Client: The target is an OmpR/PhoB-type domain-containing protein from a Gammaproteobacteria bacterium: MTQKEFDLALFMFRNIGRVVSRGHMLEMVWATSSKLNTRTVDTHMSRLRSKLAIDEQPLWRLSSIYRHGYRLERLEMQEQD

The starting antibody Fv, numbered sequentially along each chain, is: VH: QVQLVQSGAEVKKPGSSVKVSCKASGGRIVIYVISWVRQAPGQGLEWMGWIFQLGRATNYAQKFQGRVIITADESSNTAYMELNSLKSEDTAVYYCAKVHNPGGSYLFPNLRGGLGIWGQGTMVTVSS VL: DIVLTQTPLSLPVSLGDQASISCRSSQSLLSSNGNNYLHWYLQKPGQSPKLLIYKASNRVSGVPDRFSGSGSGTDFTLKISRVEAEDLGVYFCSQTGRNYRATFGAGTKLELK

A model of the two together, with the target as the first chain:
């Protein structure tokens, strides 16, 4: 996991349940102007989604919320997981 | 190197509660999966539950559901296990343990991993 | 809960012997991702348990290569190729394969004859 992937994941977990815009993620994680291409955010989120699924996690879901950004949400823990 | 240091031994009466602490050094407790495991004298290991505070998730063994509360505090870098309505059969050494993360990644909540780093244990004796 | 049955419960050995410890699970621990969520620990007298093997066959860094884990599904084995004095103690298997709740086997005491 790269440092930016870690920083993004930490940010998303600290905002669990909230929809976070791409612009907000650029400001908070990349600490740069909002002029940066939002494709950088989408690329890192794709890597994070893959790692969350691959690393044996079924209790958190990273969702793309069309036109609004992303949300990391906690799923209900149950026997059938 | 991450280390887990637990609070000291306690003697309790039946019906009371105990809260055992587990302080991390060399790392941040809130980004780890922390399990609690107990061992009665001369007996095997019994898993009680885990916490992943950053992900706001806890899970408890069915046997302890309703009696155990596992929490973590970022500012003190400490996890806690509180066991209520103590009985003599709750006499045991209580351990906290951090889930093993192969390759050094801290942010993959490896909920199905082995327990790689253990505290020294806290003896809790419940007697009348 | 998934029940883990360890055999034998006591294993007397001489130093230098090969030792073999079995752990049988009441349900398969093999996930769709190909991993077996079965782990092995050693607890020496007066000490906390130490993780030796995770996910059936992976040695933790620093664990000697005389320790090996094998098996899949419901039947698992820990082998020690040449027992040393530091290997004496109680070995536990543990599973984390379903419902995010762990269980432990009853333990196998490895002791000198």
């Amino acid at each position: 996991m790269t440092q930016k992937e870690f920083d993004l994941a930490l940010f998303m977990f600290r905002n669990i349940g909230r929809v976070v815009s791409r612009g907000h993620m650029l400001e908070m994680v990349w600490a740069t102007s909002s002029k940066l291409n939002t494709r950088t955010v989408d690329t890192h989120m794709s890597r994070l989604r893959s790692k969350l699924a691959i690393d044996e996690q079924p209790l958190w879901r990273l969702s793309s919320i069309y036109r609004h950004g992303y949300r990391l949400e906690r799923l209900e823990m149950q026997e059938q997981d | 190197q991450v280390q887990l240091v637990q609070s000291g031994a306690e003697v309790k009466k039946p019906g009371s509660s105990v809260k055992v602490s587990c302080k991390a050094s060399g790392g941040r407790i809130v980004i780890y999966v922390i399990s609690w495991v107990r061992q009665a004298p001369g007996q095997g290991l019994e898993w009680m539950g885990w916490i992943f505070q950053l992900g706001r998730a806890t899970n408890y063994a069915q046997k302890f559901q309703g009696r155990v509360i596992i929490t973590a505090d970022e500012s003190s870098n400490t996890a806690y296990m509180e066991l209520n309505s103590l009985k003599s059969e709750d006499t045991a050494v209580y351990y906290c343990a951090k889930v093993h993360n192969p390759g050094g990644s801290y942010l993959f909540p490896n909920l199905r991993g082995g327990l790689g780093i253990w505290g020294q244990g806290t003896m809790v004796t419940v007697s009348s | 809960d998934i029940v883990l049955t360890q055999t034998p419960l006591s294993l007397p050995v001489s130093l230098g012997d090969q030792a073999s410890i079995s752990c049988r699970s009441s349900q398969s621990l093999l996930s769709s991702n190909g991993n077996n969520y079965l782990h092995w620990y050693l607890q020496k007298p007066g000490q906390s348990p130490k993780l030796l093997i995770y996910k059936a066959s992976n040695r933790v860094s620093g664990v000697p290569d005389r320790f090996s884990g094998s098996g899949s599904g419901t039947d698992f084995t820990l082998k020690i190729s040449r027992v040393e004095a530091e290997d004496l103690g109680v070995y536990f298997c543990s599973q984390t394969g379903r419902n995010y709740r762990a269980t432990f086997g009853a333990g196998t005491k490895l002791e000198l004859k």

Consultant: All structures and outcomes here come from computation, not from laboratory measurement.

Client: What does heavy L107D do?

Consultant: Predicted binding stays about level, so the starting design remains the running best. The CDR-H3 leucine rests against target M1, F6 and A9, whereas aspartate only grazes M1. New contacts, including a salt bridge from heavy R112 to target E56, may compensate.

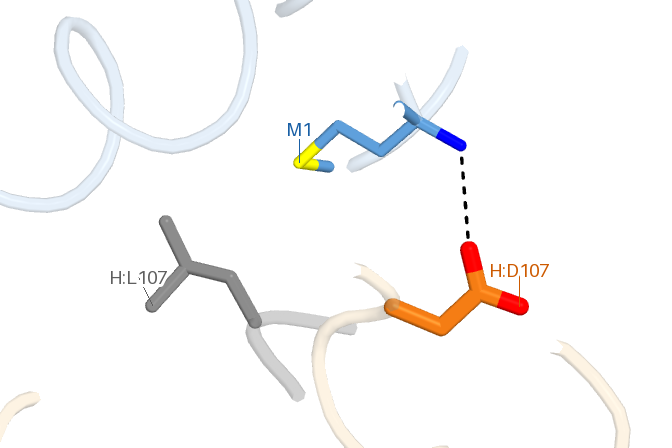
Heavy L107D near target M1, with the old side chain in gray overlaid on the new pose, the new one in orange and the target in blue. The close-ups each come from a single predicted structure, whose polar contacts are dashed; the text follows the consensus of the predictions, so the two can differ.

Client: And heavy R112Y, in the same loop?

Consultant: The modelled interaction hardly changes, and the replacement is not kept. Arginine only brushes target E56 here, while tyrosine lies against target Q57. Meanwhile, heavy F108 takes over from heavy L107 at target F6, suggesting an even trade.

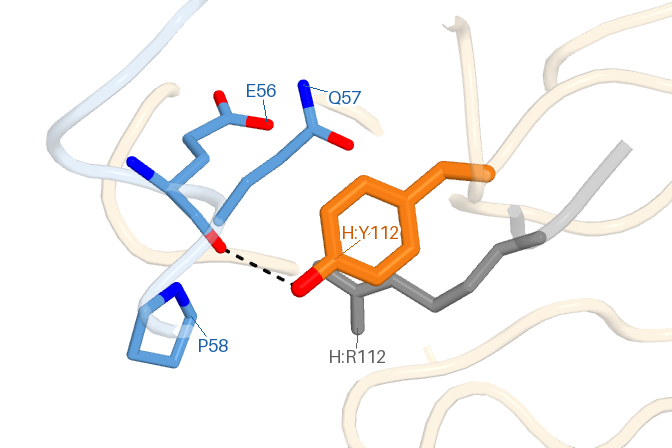
Heavy R112Y with target E56, Q57 and P58.

Client: What about heavy T58M, in CDR-H2?

Consultant: This design is predicted to bind better and becomes the running best. Both side chains scarcely reach target M77, so direct contact does not explain it. The benefit may arise elsewhere: heavy Y106 meets target M1, heavy R112 meets target D55, and light S31 hydrogen-bonds to target E56.

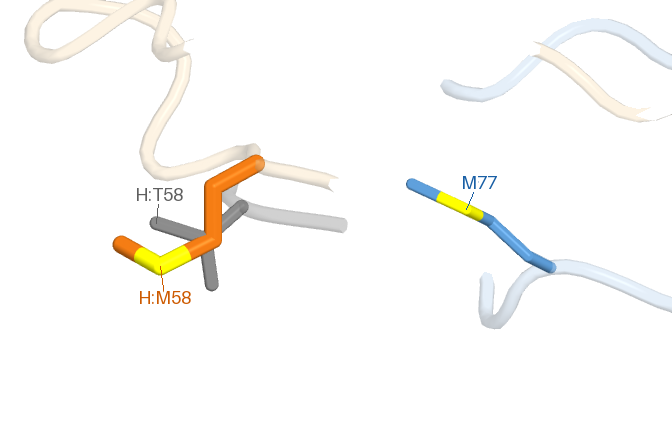
Heavy T58M beside target M77.

Client: How does light Y100M fare, in CDR-L3?

Consultant: It brings a predicted loss and is dropped. Tyrosine sits against target Q57, L59 and M77 and hydrogen-bonds to the Q57 backbone. Methionine touches target P58 and M77 without that bond, so a flexible, nonpolar side chain seems a poor substitute for a ring bearing a hydroxyl.

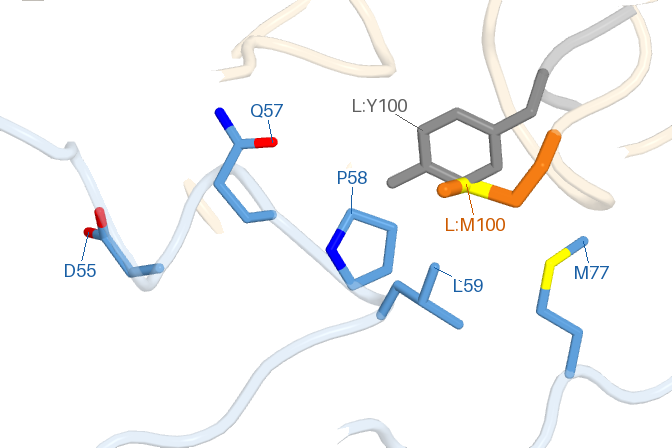
Light Y100M among target D55, Q57, P58, L59 and M77.

Client: And light T96I, also in CDR-L3?

Consultant: The modelled interaction gets stronger, and this replacement joins heavy T58M in the running best. Neither residue makes lasting contact with the target. Light R98 gains contact with target E56 as heavy R112 leaves target D55, so isoleucine may act by adjusting the loops, though the cause is uncertain.

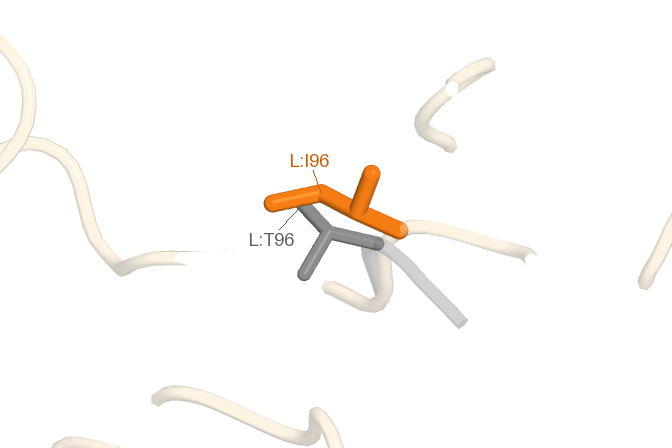
Light T96I, with no target residue close enough to draw.

Client: What happens with light N33K, in CDR-L1?

Consultant: The predicted loss is large, so asparagine stays. Its hydrogen bond to the backbone of target I54 gives way to a lysine contact with target E56. Although those charges are complementary, E56 loses its salt bridge to heavy R112 and its hydrogen bonds to light S32. New bonds from light N35 and Y37 apparently cannot make up for that.

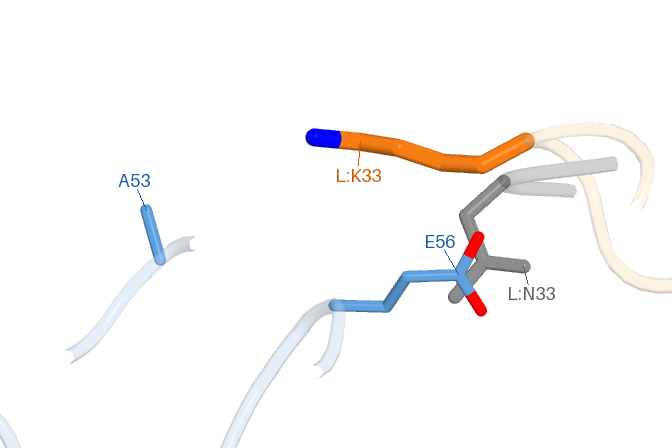
Light N33K near target A53 and E56, with the old binder overlaid on the new pose.

Client: What about heavy L111E, in CDR-H3?

Consultant: That design is predicted to bind far worse and is set aside. Leucine nestles against target L59 and W60, while glutamate holds no stable contact, probably because burying a charge against those hydrophobic side chains is costly. Heavy G55, L107 and F108 lose contacts too.

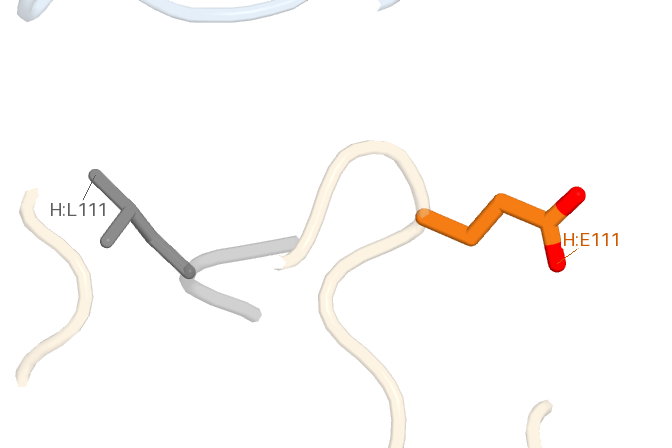
Heavy L111E, with the old binder overlaid on the new pose and no target residue near enough to draw.

Client: How does heavy L107F compare with the running best?

Consultant: There is no clear predicted gain or loss, so leucine remains. It reaches target F6, A9 and L10, whereas phenylalanine meets only F6. Together with the aspartate result, this suggests that leucine's broader contact is dispensable.

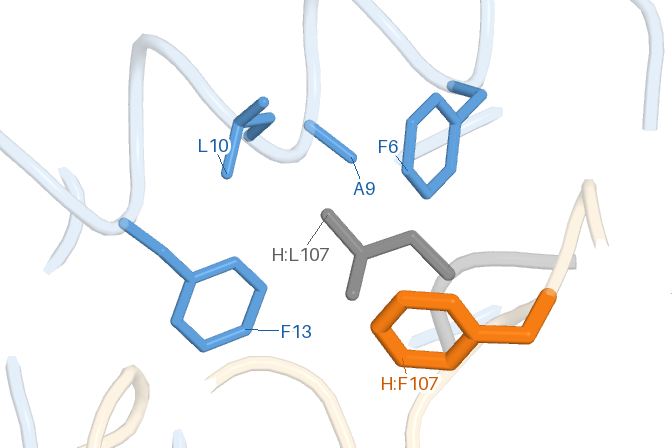
Heavy L107F with target F6, A9, L10 and F13.

Client: And light Y100V?

Consultant: It is predicted to diminish binding sharply and is discarded. In the running best, tyrosine contacts target D55 and L59 and hydrogen-bonds to the Q57 backbone, but valine merely skims target P58. Like methionine, it lacks the ring and hydroxyl, and its shorter reach may add to the cost.

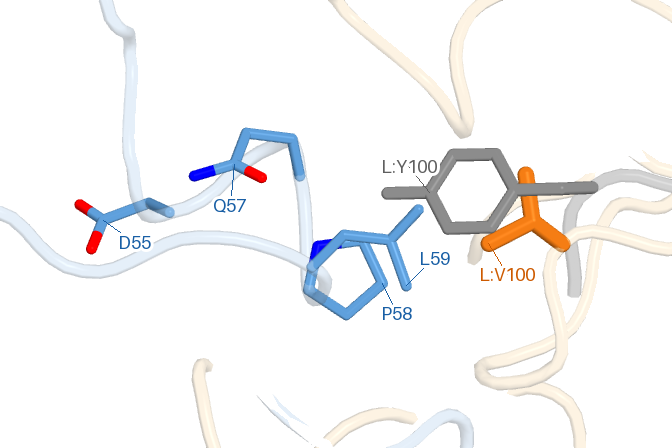
Light Y100V with target D55, Q57, P58 and L59.

Client: What does heavy F52I do, in CDR-H2?

Consultant: The modelled interaction gets weaker, so phenylalanine is retained. Its ring spans target F13 and W60, while isoleucine reaches only W60. Bridging both aromatic residues appears to take more than a smaller hydrophobic side chain offers.

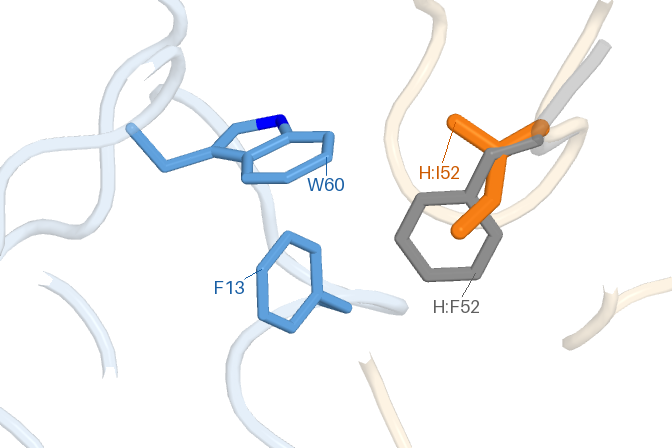
Heavy F52I beside target F13 and W60.

Client: And heavy Y106F, in CDR-H3?

Consultant: Predicted binding is much the same, and the running best stands. Both rings touch target M1, and phenylalanine also meets target K51. The tyrosine hydroxyl seems to contribute little here.

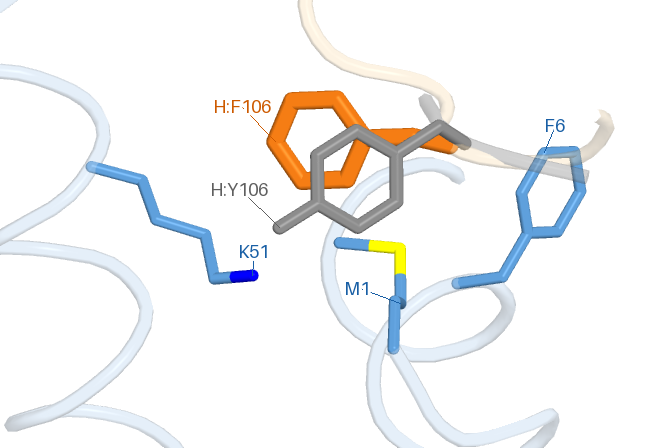
Heavy Y106F with target M1, F6 and K51.

Client: What comes of heavy G55D, in CDR-H2?

Consultant: A large predicted loss rules it out. Glycine hydrogen-bonds through its backbone to target W60. Aspartate contacts target F13, hydrogen-bonds to W60 and forms a salt bridge with R74, but the pose shifts. Heavy R56 loses its backbone bond to target R74, and heavy A57 leaves target W60. Making room for a side chain may cost more than its contacts repay.

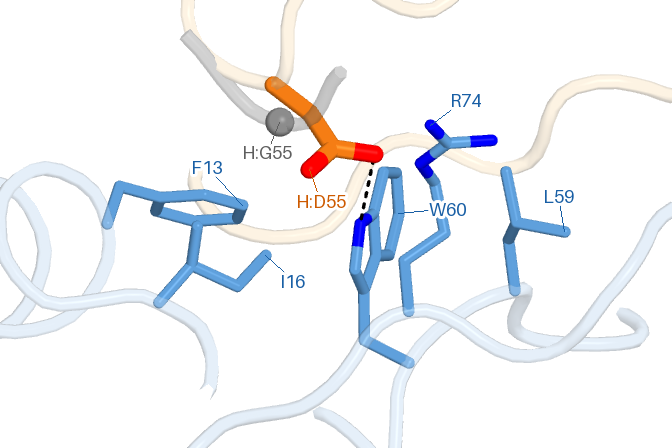
Heavy G55D among target F13, I16, L59, W60 and R74.

Client: How about light S32P, in CDR-L1?

Consultant: The modelled interaction holds about steady, and serine stays. Proline still rests against target E56 but gives up serine's backbone and side-chain hydrogen bonds to it. Those may be expendable because E56 has other partners.

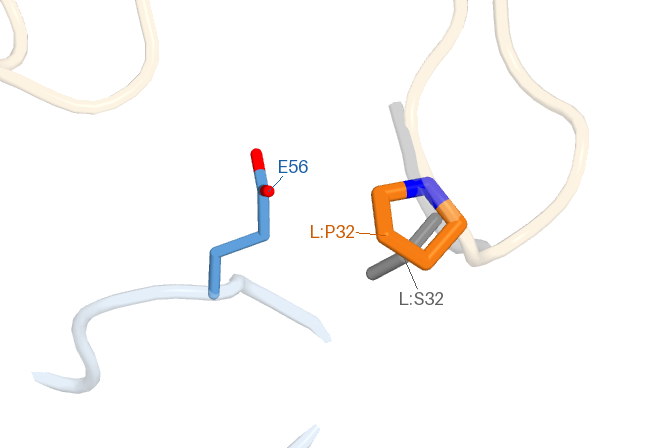
Light S32P beside target E56.

Client: And heavy I31V, in CDR-H1?

Consultant: This design is predicted to bind about equally well and is not adopted. Isoleucine leans on target F6, while the shorter valine just brushes target L10, so that contact with F6 looks minor.

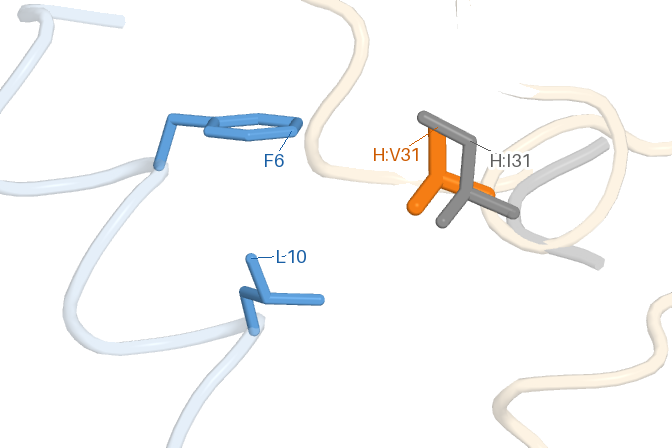
Heavy I31V with target F6 and L10.

Client: What about heavy L54V, in CDR-H2?

Consultant: It makes little predicted difference, leaving the running best unchanged. Leucine covers target L10 and F13, and valine keeps only F13, which appears to be enough.

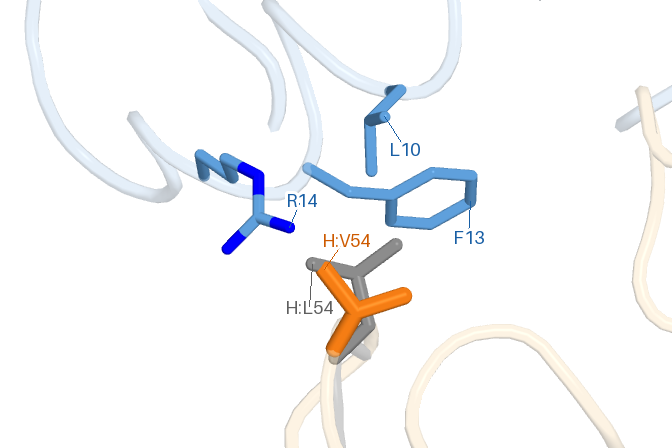
Heavy L54V with target L10, F13 and R14.

Client: How does light S31N fare, in CDR-L1?

Consultant: It is predicted to diminish binding, so serine is kept. Asparagine touches target E56 without serine's hydrogen bond. The salt bridge from heavy R112 to E56 also disappears, as does the bond from light N33 to target I54, suggesting that the larger side chain unsettles this polar network.

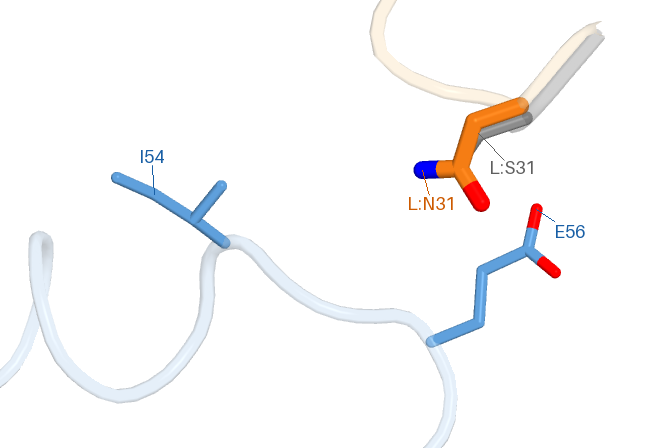
Light S31N near target I54 and E56.

Client: And heavy F108D, in CDR-H3?

Consultant: The design is predicted to bind worse and is dropped. Phenylalanine lies among target M1, L48, K51 and L52, whereas aspartate finds no lasting partner. A short, charged side chain probably suits this largely hydrophobic patch poorly, even with a lysine nearby.

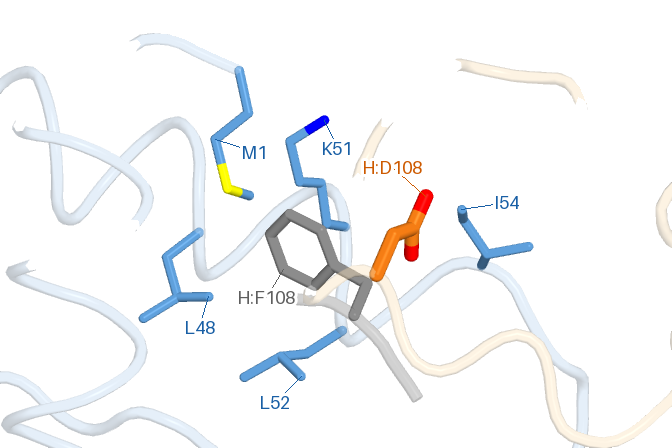
Heavy F108D with target M1, L48, K51, L52 and I54.

Client: Which design is best overall?

Consultant: The one carrying heavy T58M and light T96I. It shows a large predicted gain over the start, with moderate confidence in the modelled interface. Its sequence is: VH: QVQLVQSGAEVKKPGSSVKVSCKASGGRIVIYVISWVRQAPGQGLEWMGWIFQLGRAMNYAQKFQGRVIITADESSNTAYMELNSLKSEDTAVYYCAKVHNPGGSYLFPNLRGGLGIWGQGTMVTVSS VL: DIVLTQTPLSLPVSLGDQASISCRSSQSLLSSNGNNYLHWYLQKPGQSPKLLIYKASNRVSGVPDRFSGSGSGTDFTLKISRVEAEDLGVYFCSQIGRNYRATFGAGTKLELK

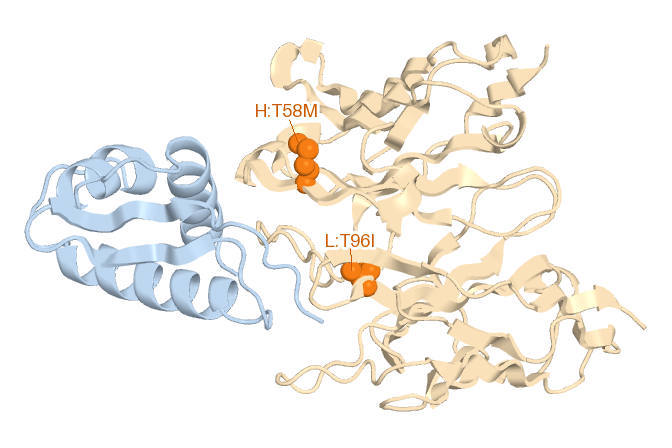
The whole final complex, with the target in pale blue, the binder in pale orange and the heavy T58M and light T96I side chains as orange spheres.

Client: What does this target want from a binder?

Consultant: The predictions favor hydrophobic anchors from the heavy chain: an aromatic ring at 52 across target F13 and W60, leucine at 111 against target L59 and W60, and phenylalanine at 108 by target L48 and L52. From the light chain they favor well-placed hydrogen bonds, with tyrosine at 100 reaching the target Q57 backbone, asparagine at 33 the target I54 backbone, and serine at 31 target E56. Methionine at heavy 58 and isoleucine at light 96 are predicted to boost binding, probably indirectly.

Heavy 31, 54, 106 and 107 and light 32 tolerate the replacements tried, as does heavy 112 in the starting design, where it has no salt bridge. The predictions argue against acidic residues at heavy 108 or 111, aspartate in place of glycine at heavy 55, giving up the rings at heavy 52 or light 100, and longer side chains at light 31 or 33.